# Tuning a minibinder against a CGNR zinc finger protein

The target is a zinc finger CGNR domain-containing protein from Micrococcales.

Target sequence: MADVSSNEVLLLDLLNSTPVVGEKIVDALSDDATAAAWTSERGGTGTPHEVALVREVRELLQGVVRGDAEPQSLAPFLRDVTQVPTISSGTLQWQLQAPDDSLLAARAVIAWSELEQTRPGRLRSCGNPDCRLFLIDRSHGNRAQWCSMAVCGNRMKARRHYDRKREATGVTPTAST

Starting binder sequence: HHNHPNDTPAERRRRERERLLRRIAYLAARLERRARRLGSPELFATLEYAQFLAEKYAMEPFDLRAIVDYLEEVLARN

All structures and binding effects here, however reasonable they look, are computed predictions and have not been measured.

## The binder's second helix and its neighbors

The first step, p.Tyr49Gln in the binder's second helix, has a positive predicted effect. Tyrosine hydrogen-bonds to the backbone of target Val20 and rests against Val20, Val151 and Arg155. The slimmer glutamine keeps the hydrogen bond and the Val151 contact. The binder shifts, giving up contacts with target Asn154 and Arg155 and bringing its own Ile67 onto target Val21. Losing the ring may allow a more comfortable fit, and this variant becomes the working design.

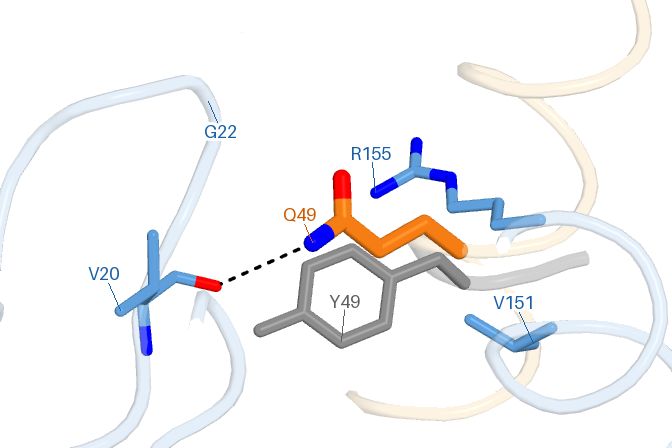
The p.Tyr49Gln site, with the old side chain in gray, the new one in orange, and target Val20, Gly22, Val151 and Arg155 in blue. Only one of the repeated predictions is pictured each time, with dashes for its possible hydrogen bonds; some don't hold up in repeat predictions, and the text doesn't count them.

With p.Met59Asn, in the loop after that helix, predicted affinity decreases. Methionine only grazes target Asp13 and Arg42, and asparagine still grazes Arg42. So small a change in contacts does not explain the result. The binder keeps Met59.

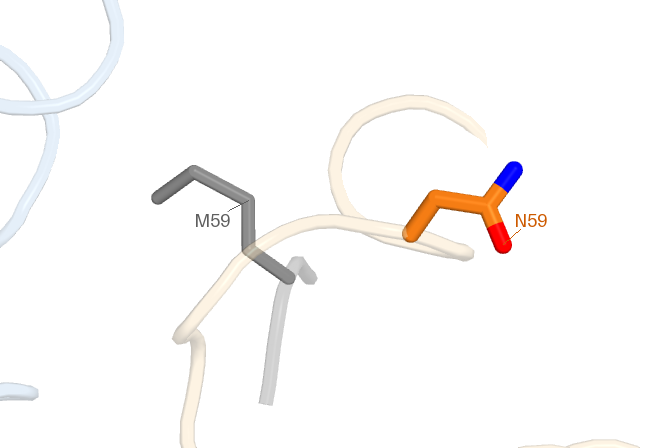
The p.Met59Asn site, with the old binder overlaid on the new pose and no target residue near enough to draw.

Pairing p.Tyr57Asn in the second helix with p.Ala66Tyr in the third is expected to reduce affinity sharply. In the working design, binder Tyr57 lies against target Asn16 and Leu133, while binder Ala66 meets target Val26. The variant cannot be placed reliably on the target, so its contacts are unknown. Removing one ring, adding the other or both could be responsible, and neither mutation is kept.

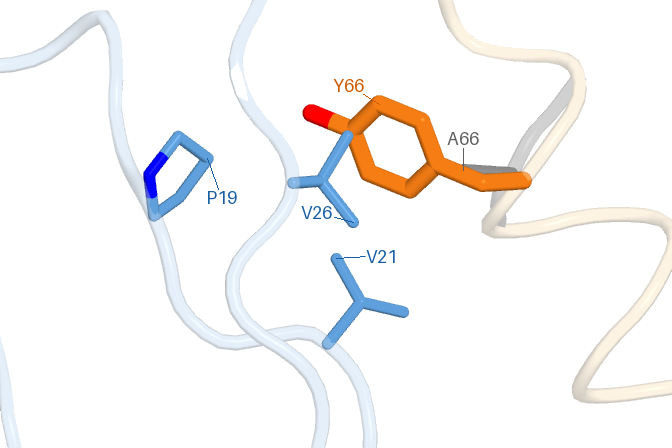
The p.Ala66Tyr site near target Pro19, Val21 and Val26, with the variant overlaid on the earlier design's pose.

The predicted effect of p.Phe52Trp, in the second helix, is strongly negative. Phenylalanine fits against target Cys147, Ser148 and Val151, whereas the tryptophan variant has no trustworthy bound arrangement. Both side chains are aromatic, so the likely difficulty is that this patch cannot accommodate the larger double ring. Phe52 stays in the binder.

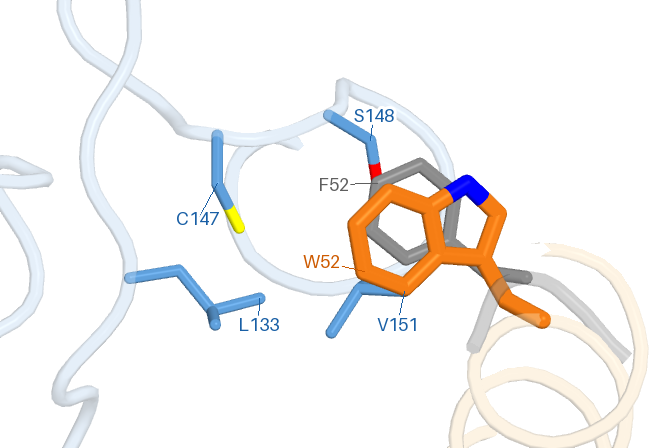
The p.Phe52Trp site among target Leu133, Cys147, Ser148 and Val151.

## The target loop around Val21 and Val26

The next step takes p.Ala66Tyr alone, and it is inferior to the working design by the score. Tyrosine touches target Val26 as alanine does, but the binder moves. It gains contacts with target Asn154, Arg155 and Ala158, while its Phe52 leaves target Cys147, its Tyr57 leaves target Asn16, and its Arg13 loses a salt bridge to target Glu41. The bulky ring plausibly levers the binder out of position, and alanine is retained.

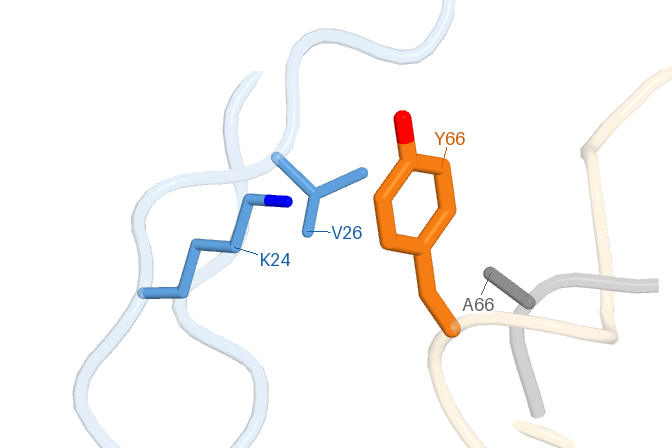
The p.Ala66Tyr site beside target Lys24 and Val26.

Predicted affinity decreases when p.Met59Lys is combined with p.Ala66Val. Valine reaches target Val21 as well as Val26, but lysine replaces a neutral side chain with a positive charge close to target Arg42, which is also positive. Binder Phe52 again loses target Cys147 as contacts with Asn154 and Arg155 return. Repulsion and added bulk are both reasonable suspects, and this step cannot separate them. The pair is dropped.

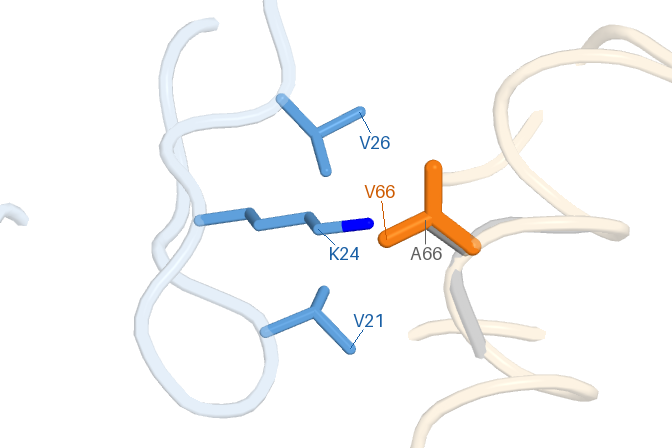
The p.Ala66Val site with target Val21, Lys24 and Val26, the old binder overlaid on the new pose.

Farther along the third helix, p.Tyr70Trp is expected to enhance affinity greatly. Either ring lies on target Val21 and Gly22. Glycine leaves the backbone exposed, and tryptophan's broad face may cover that flat surface better. As the binder resettles, its Lys56 meets target Asn16 and Leu133, and its Tyr57 exchanges packing against those residues for a hydrogen bond to the Asn16 backbone. Binder Gln49 loses its bond to target Val20. Trp70 joins Gln49 in the working design.

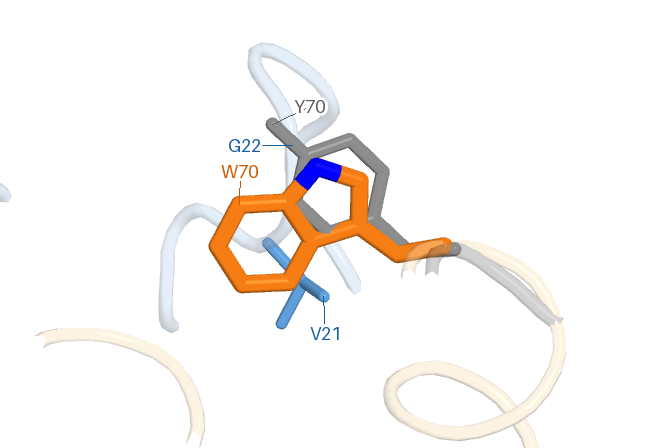
The p.Tyr70Trp site against target Val21 and Gly22.

## Around target Asn16, Pro19 and Ala28

Together, p.Phe44Glu and p.Lys56Gln in the second helix have a negative predicted effect. Binder position 44 makes no lasting target contact with either side chain. At position 56, glutamine loses lysine's contacts with target Asn16 and Leu133, and the neighboring binder Tyr57 lets go of the Asn16 backbone and Pro19. Lysine's long hydrocarbon stem may be useful packing material, although an effect from position 44 cannot be excluded. Neither mutation is carried forward.

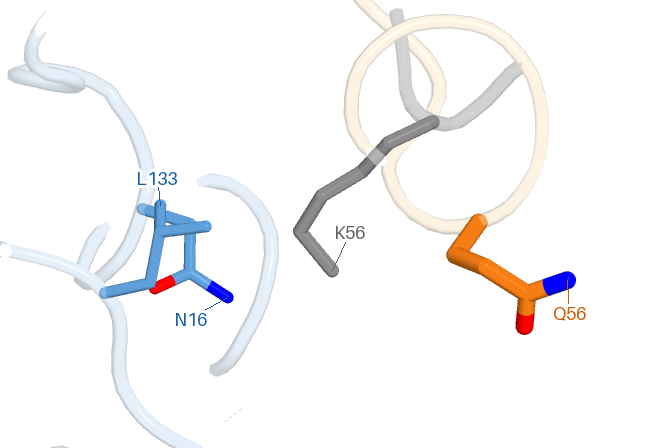
The p.Lys56Gln site with target Asn16 and Leu133.

Near the start of the third helix, p.Phe62Val leaves predicted affinity about the same. Phenylalanine spreads over target Val26, Asp27, Ala28 and Thr34, while valine reaches only Thr34. Binder Ala66 picks up target Val21, which may offset the loss. The ring seems less important than its footprint suggests, but the working design is not replaced.

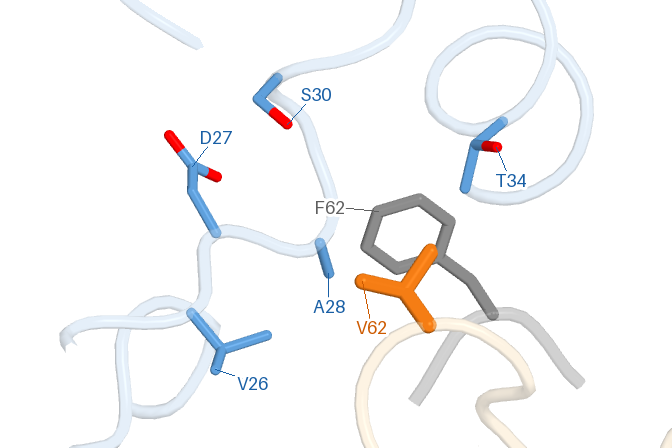
The p.Phe62Val site with target Val26, Asp27, Ala28, Ser30 and Thr34.

When p.Phe62Val comes with p.Asp63Val, predicted affinity increases. Aspartate only skims target Pro19, Val26 and Ala28, whereas the binder's new Val63 settles against Pro19 and Ala28. Binder Val62 touches target Ala28 and Thr34, and binder Glu60 gains a hydrogen bond to target Trp38 while escaping the like charge of target Glu41.

Because p.Phe62Val alone is neutral, the gain points to p.Asp63Val, at least in this pairing. A small hydrophobic side chain probably suits the nonpolar patch better than a carboxylate that prefers water. Both valines enter the working design.

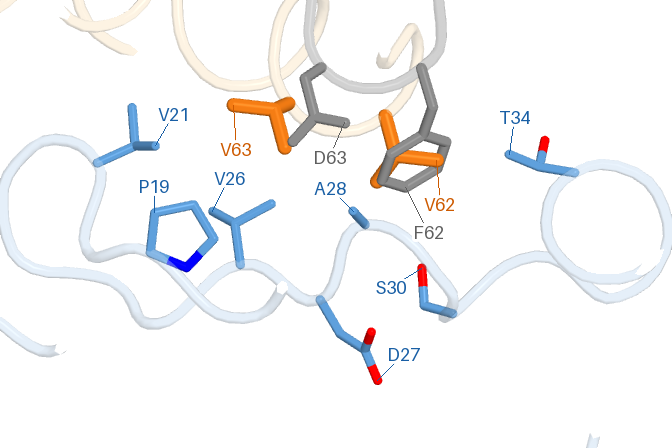
The p.Phe62Val and p.Asp63Val sites with target Pro19, Val21, Val26, Asp27, Ala28, Ser30 and Thr34.

In the binder's loop, p.Glu60Leu is about level with the working design by the score. Glutamate's hydrogen bond to target Trp38 and salt bridge to Arg42 give way to a leucine contact with Ala28. Binder Arg13 also loses target Ala37 and Glu41. The polar links may be worth little overall, perhaps because water competes for them. The binder keeps Glu60.

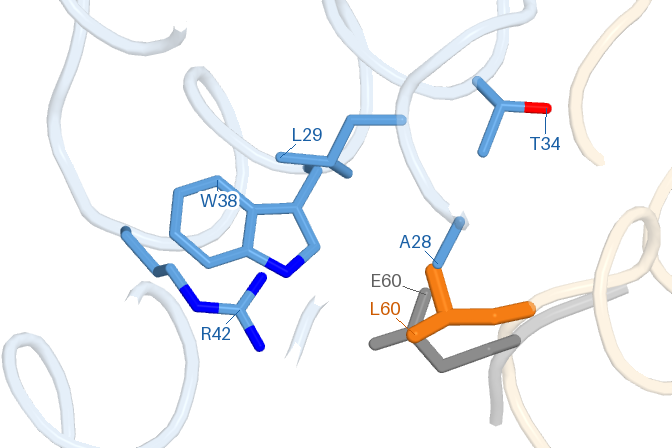
The p.Glu60Leu site with target Ala28, Leu29, Thr34, Trp38 and Arg42.

## The binding faces of the second and third helices

The combination of p.Leu53Arg and p.Tyr57Lys has a strongly negative predicted effect. Arginine trades leucine's hydrophobic contact with target Val21 for a hydrogen bond to the Val20 backbone. Lysine finds no stable partner, so tyrosine's bond to the target Asn16 backbone and its contact with Pro19 both disappear. Flexible, charged side chains seem poor substitutes on this face of the second helix, though the blame cannot be apportioned. Both are discarded.

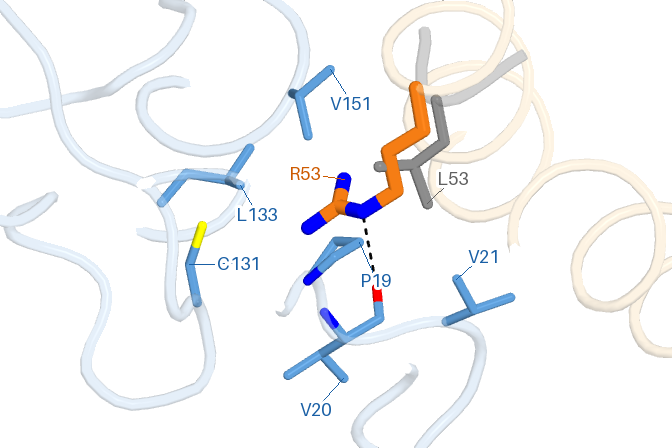
The p.Leu53Arg site with target Pro19, Val20, Val21, Cys131, Leu133 and Val151.

On its own, p.Tyr57Glu is expected to reduce affinity. Glutamate holds neither the target Asn16 backbone nor Pro19, and binder Leu53 slips off target Val21. Contacts gained elsewhere, including one between binder Phe52 and target Cys147, apparently do not compensate. Tyrosine stays, and its advantage is probably that one side chain provides both a packing surface and a hydrogen bond.

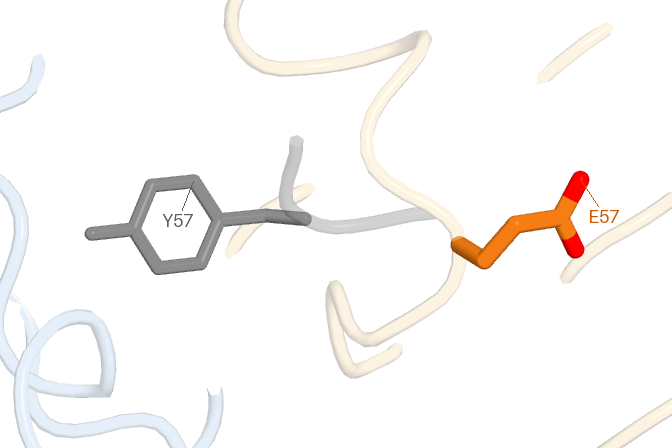
The p.Tyr57Glu site, with the old binder overlaid on the new pose and no target residue within drawing range.

Predicted affinity is essentially unchanged by p.Glu48Leu in the second helix. Both side chains merely brush target Ala150 and Val151, although binder Lys56 regains target Asn16 in the variant. This position may sit too far out for extra hydrophobicity to matter, and the mutation is not adopted.

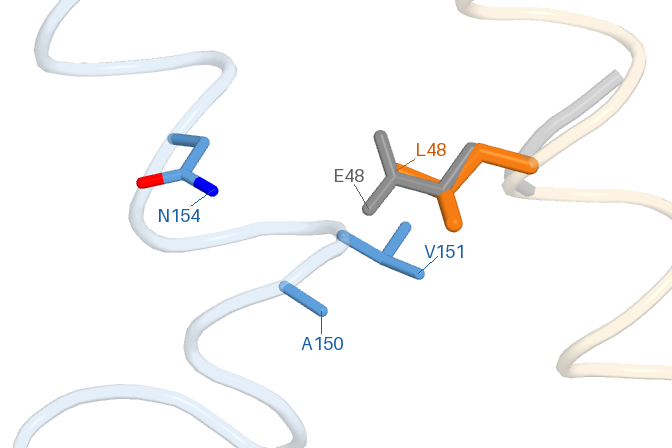
The p.Glu48Leu site near target Ala150, Val151 and Asn154.

With p.Ala66Leu in the third helix, the predicted effect is negative. Leucine touches target Val21 and Val26, just as alanine does. Binder Ile67 gains target Val21, but the salt bridge from binder Arg13 to target Glu41 is lost. Taken with the tyrosine and valine variants, this suggests that the helix lies too close to the target loop to welcome a larger residue. Alanine remains.

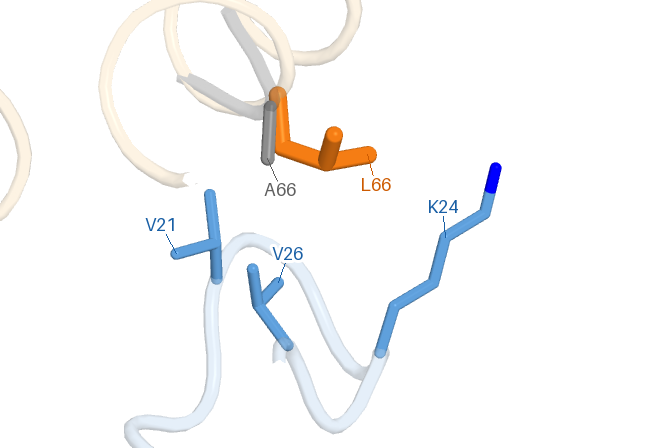
The p.Ala66Leu site beside target Val21, Lys24 and Val26.

## The connecting loop and the surrounding surface

A step combining p.Glu18Arg and p.Glu60Asp has a roughly neutral predicted effect. Binder position 18, in the first helix, has no persistent target contact before or after. In the loop, the shorter aspartate touches target Ala28 and loses glutamate's links to Trp38 and Arg42. Keeping the charge evidently does not guarantee keeping the partners. The working design stands.

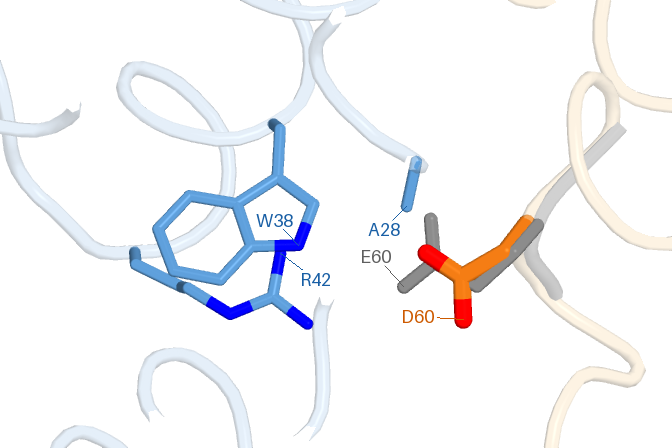
The p.Glu60Asp site with target Ala28, Trp38 and Arg42.

At the same loop position, p.Glu60Phe is expected to leave affinity much as it is. The ring lies against target Ala28, Thr34 and Trp38 in place of glutamate's polar bonds, while binder Arg13 moves from target Ala37 and Glu41 to Ala33. New packing may roughly balance what is lost, and Glu60 is kept.

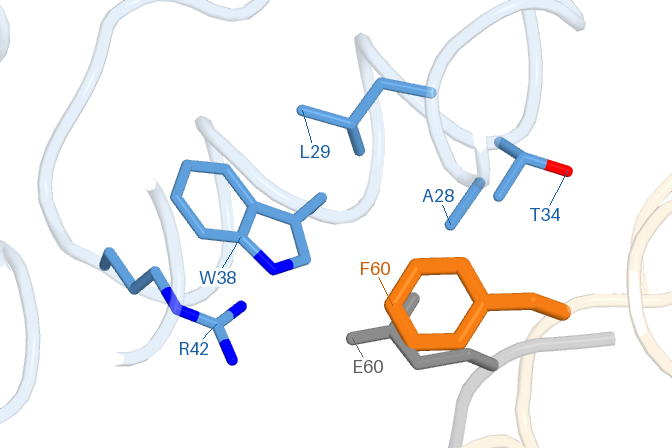
The p.Glu60Phe site with target Ala28, Leu29, Thr34, Trp38 and Arg42.

Early in the second helix, p.Glu42Gln is neither clearly superior nor inferior by the score. Neither side chain engages the target consistently, which probably explains why removing the charge matters so little. The mutation is left out.

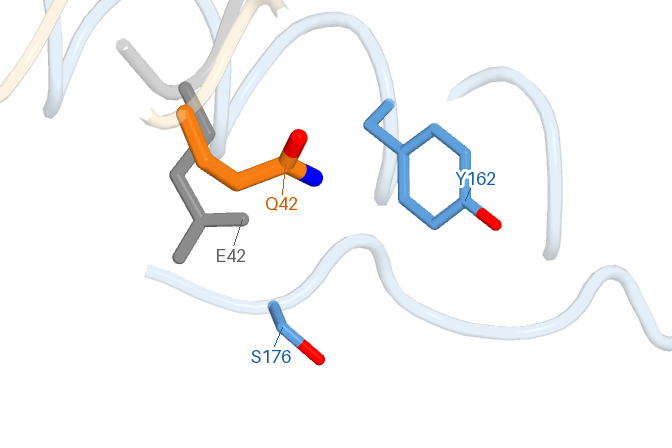
The p.Glu42Gln site with target Tyr162 and Ser176.

## The interface as a whole

The best design of the series carries p.Tyr49Gln, p.Phe62Val, p.Asp63Val and p.Tyr70Trp. Its predicted affinity is far higher than that of the starting binder, and its interface is modelled with confidence.

Final binder sequence: HHNHPNDTPAERRRRERERLLRRIAYLAARLERRARRLGSPELFATLEQAQFLAEKYAMEPVVLRAIVDWLEEVLARN

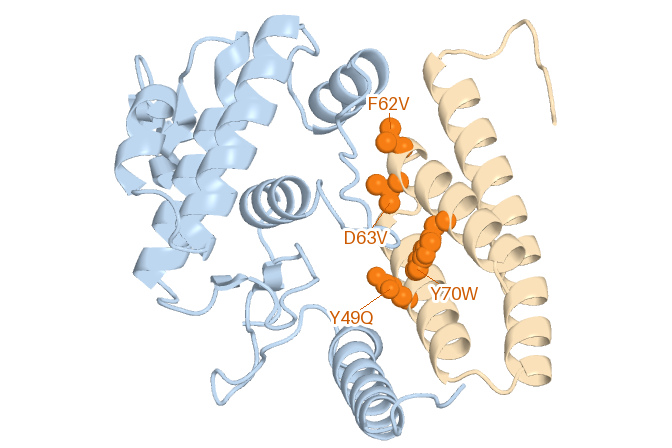
The whole final complex, with the target in pale blue, the binder in pale orange and the side chains that differ from the start as orange spheres.

The predictions favor a binder that covers the target loop from Pro19 to Ala28 with hydrophobic side chains of well-matched size. On the binder's third helix, that means tryptophan at 70 over target Val21 and Gly22, a small alanine at 66 against Val21 and Val26, and valine at 63 against Pro19 and Ala28. Valine is enough at binder position 62.

On the second helix, they favor glutamine over tyrosine at 49, beside target Val151, and phenylalanine at 52, against target Leu133, Ser148 and Val151. Tyrosine is preferred at 57, where it bonds to the target Asn16 backbone and covers Pro19. Binder Leu53 and Lys56 also look worth keeping for their contacts with target Val21 and Leu133, respectively, though each is changed only alongside another mutation. Binder position 60 accepts acidic, aliphatic and aromatic residues alike, and positions 18, 42 and 48 appear indifferent to the changes tried.

The predictions argue against enlarging binder Phe52 to tryptophan, adding bulk at 66, swapping Tyr57 for a nonaromatic polar residue, or replacing Met59 with asparagine. On the weaker evidence of paired mutations, they also discourage a positive charge at binder position 53, beside target Val21, or at 59, next to target Arg42.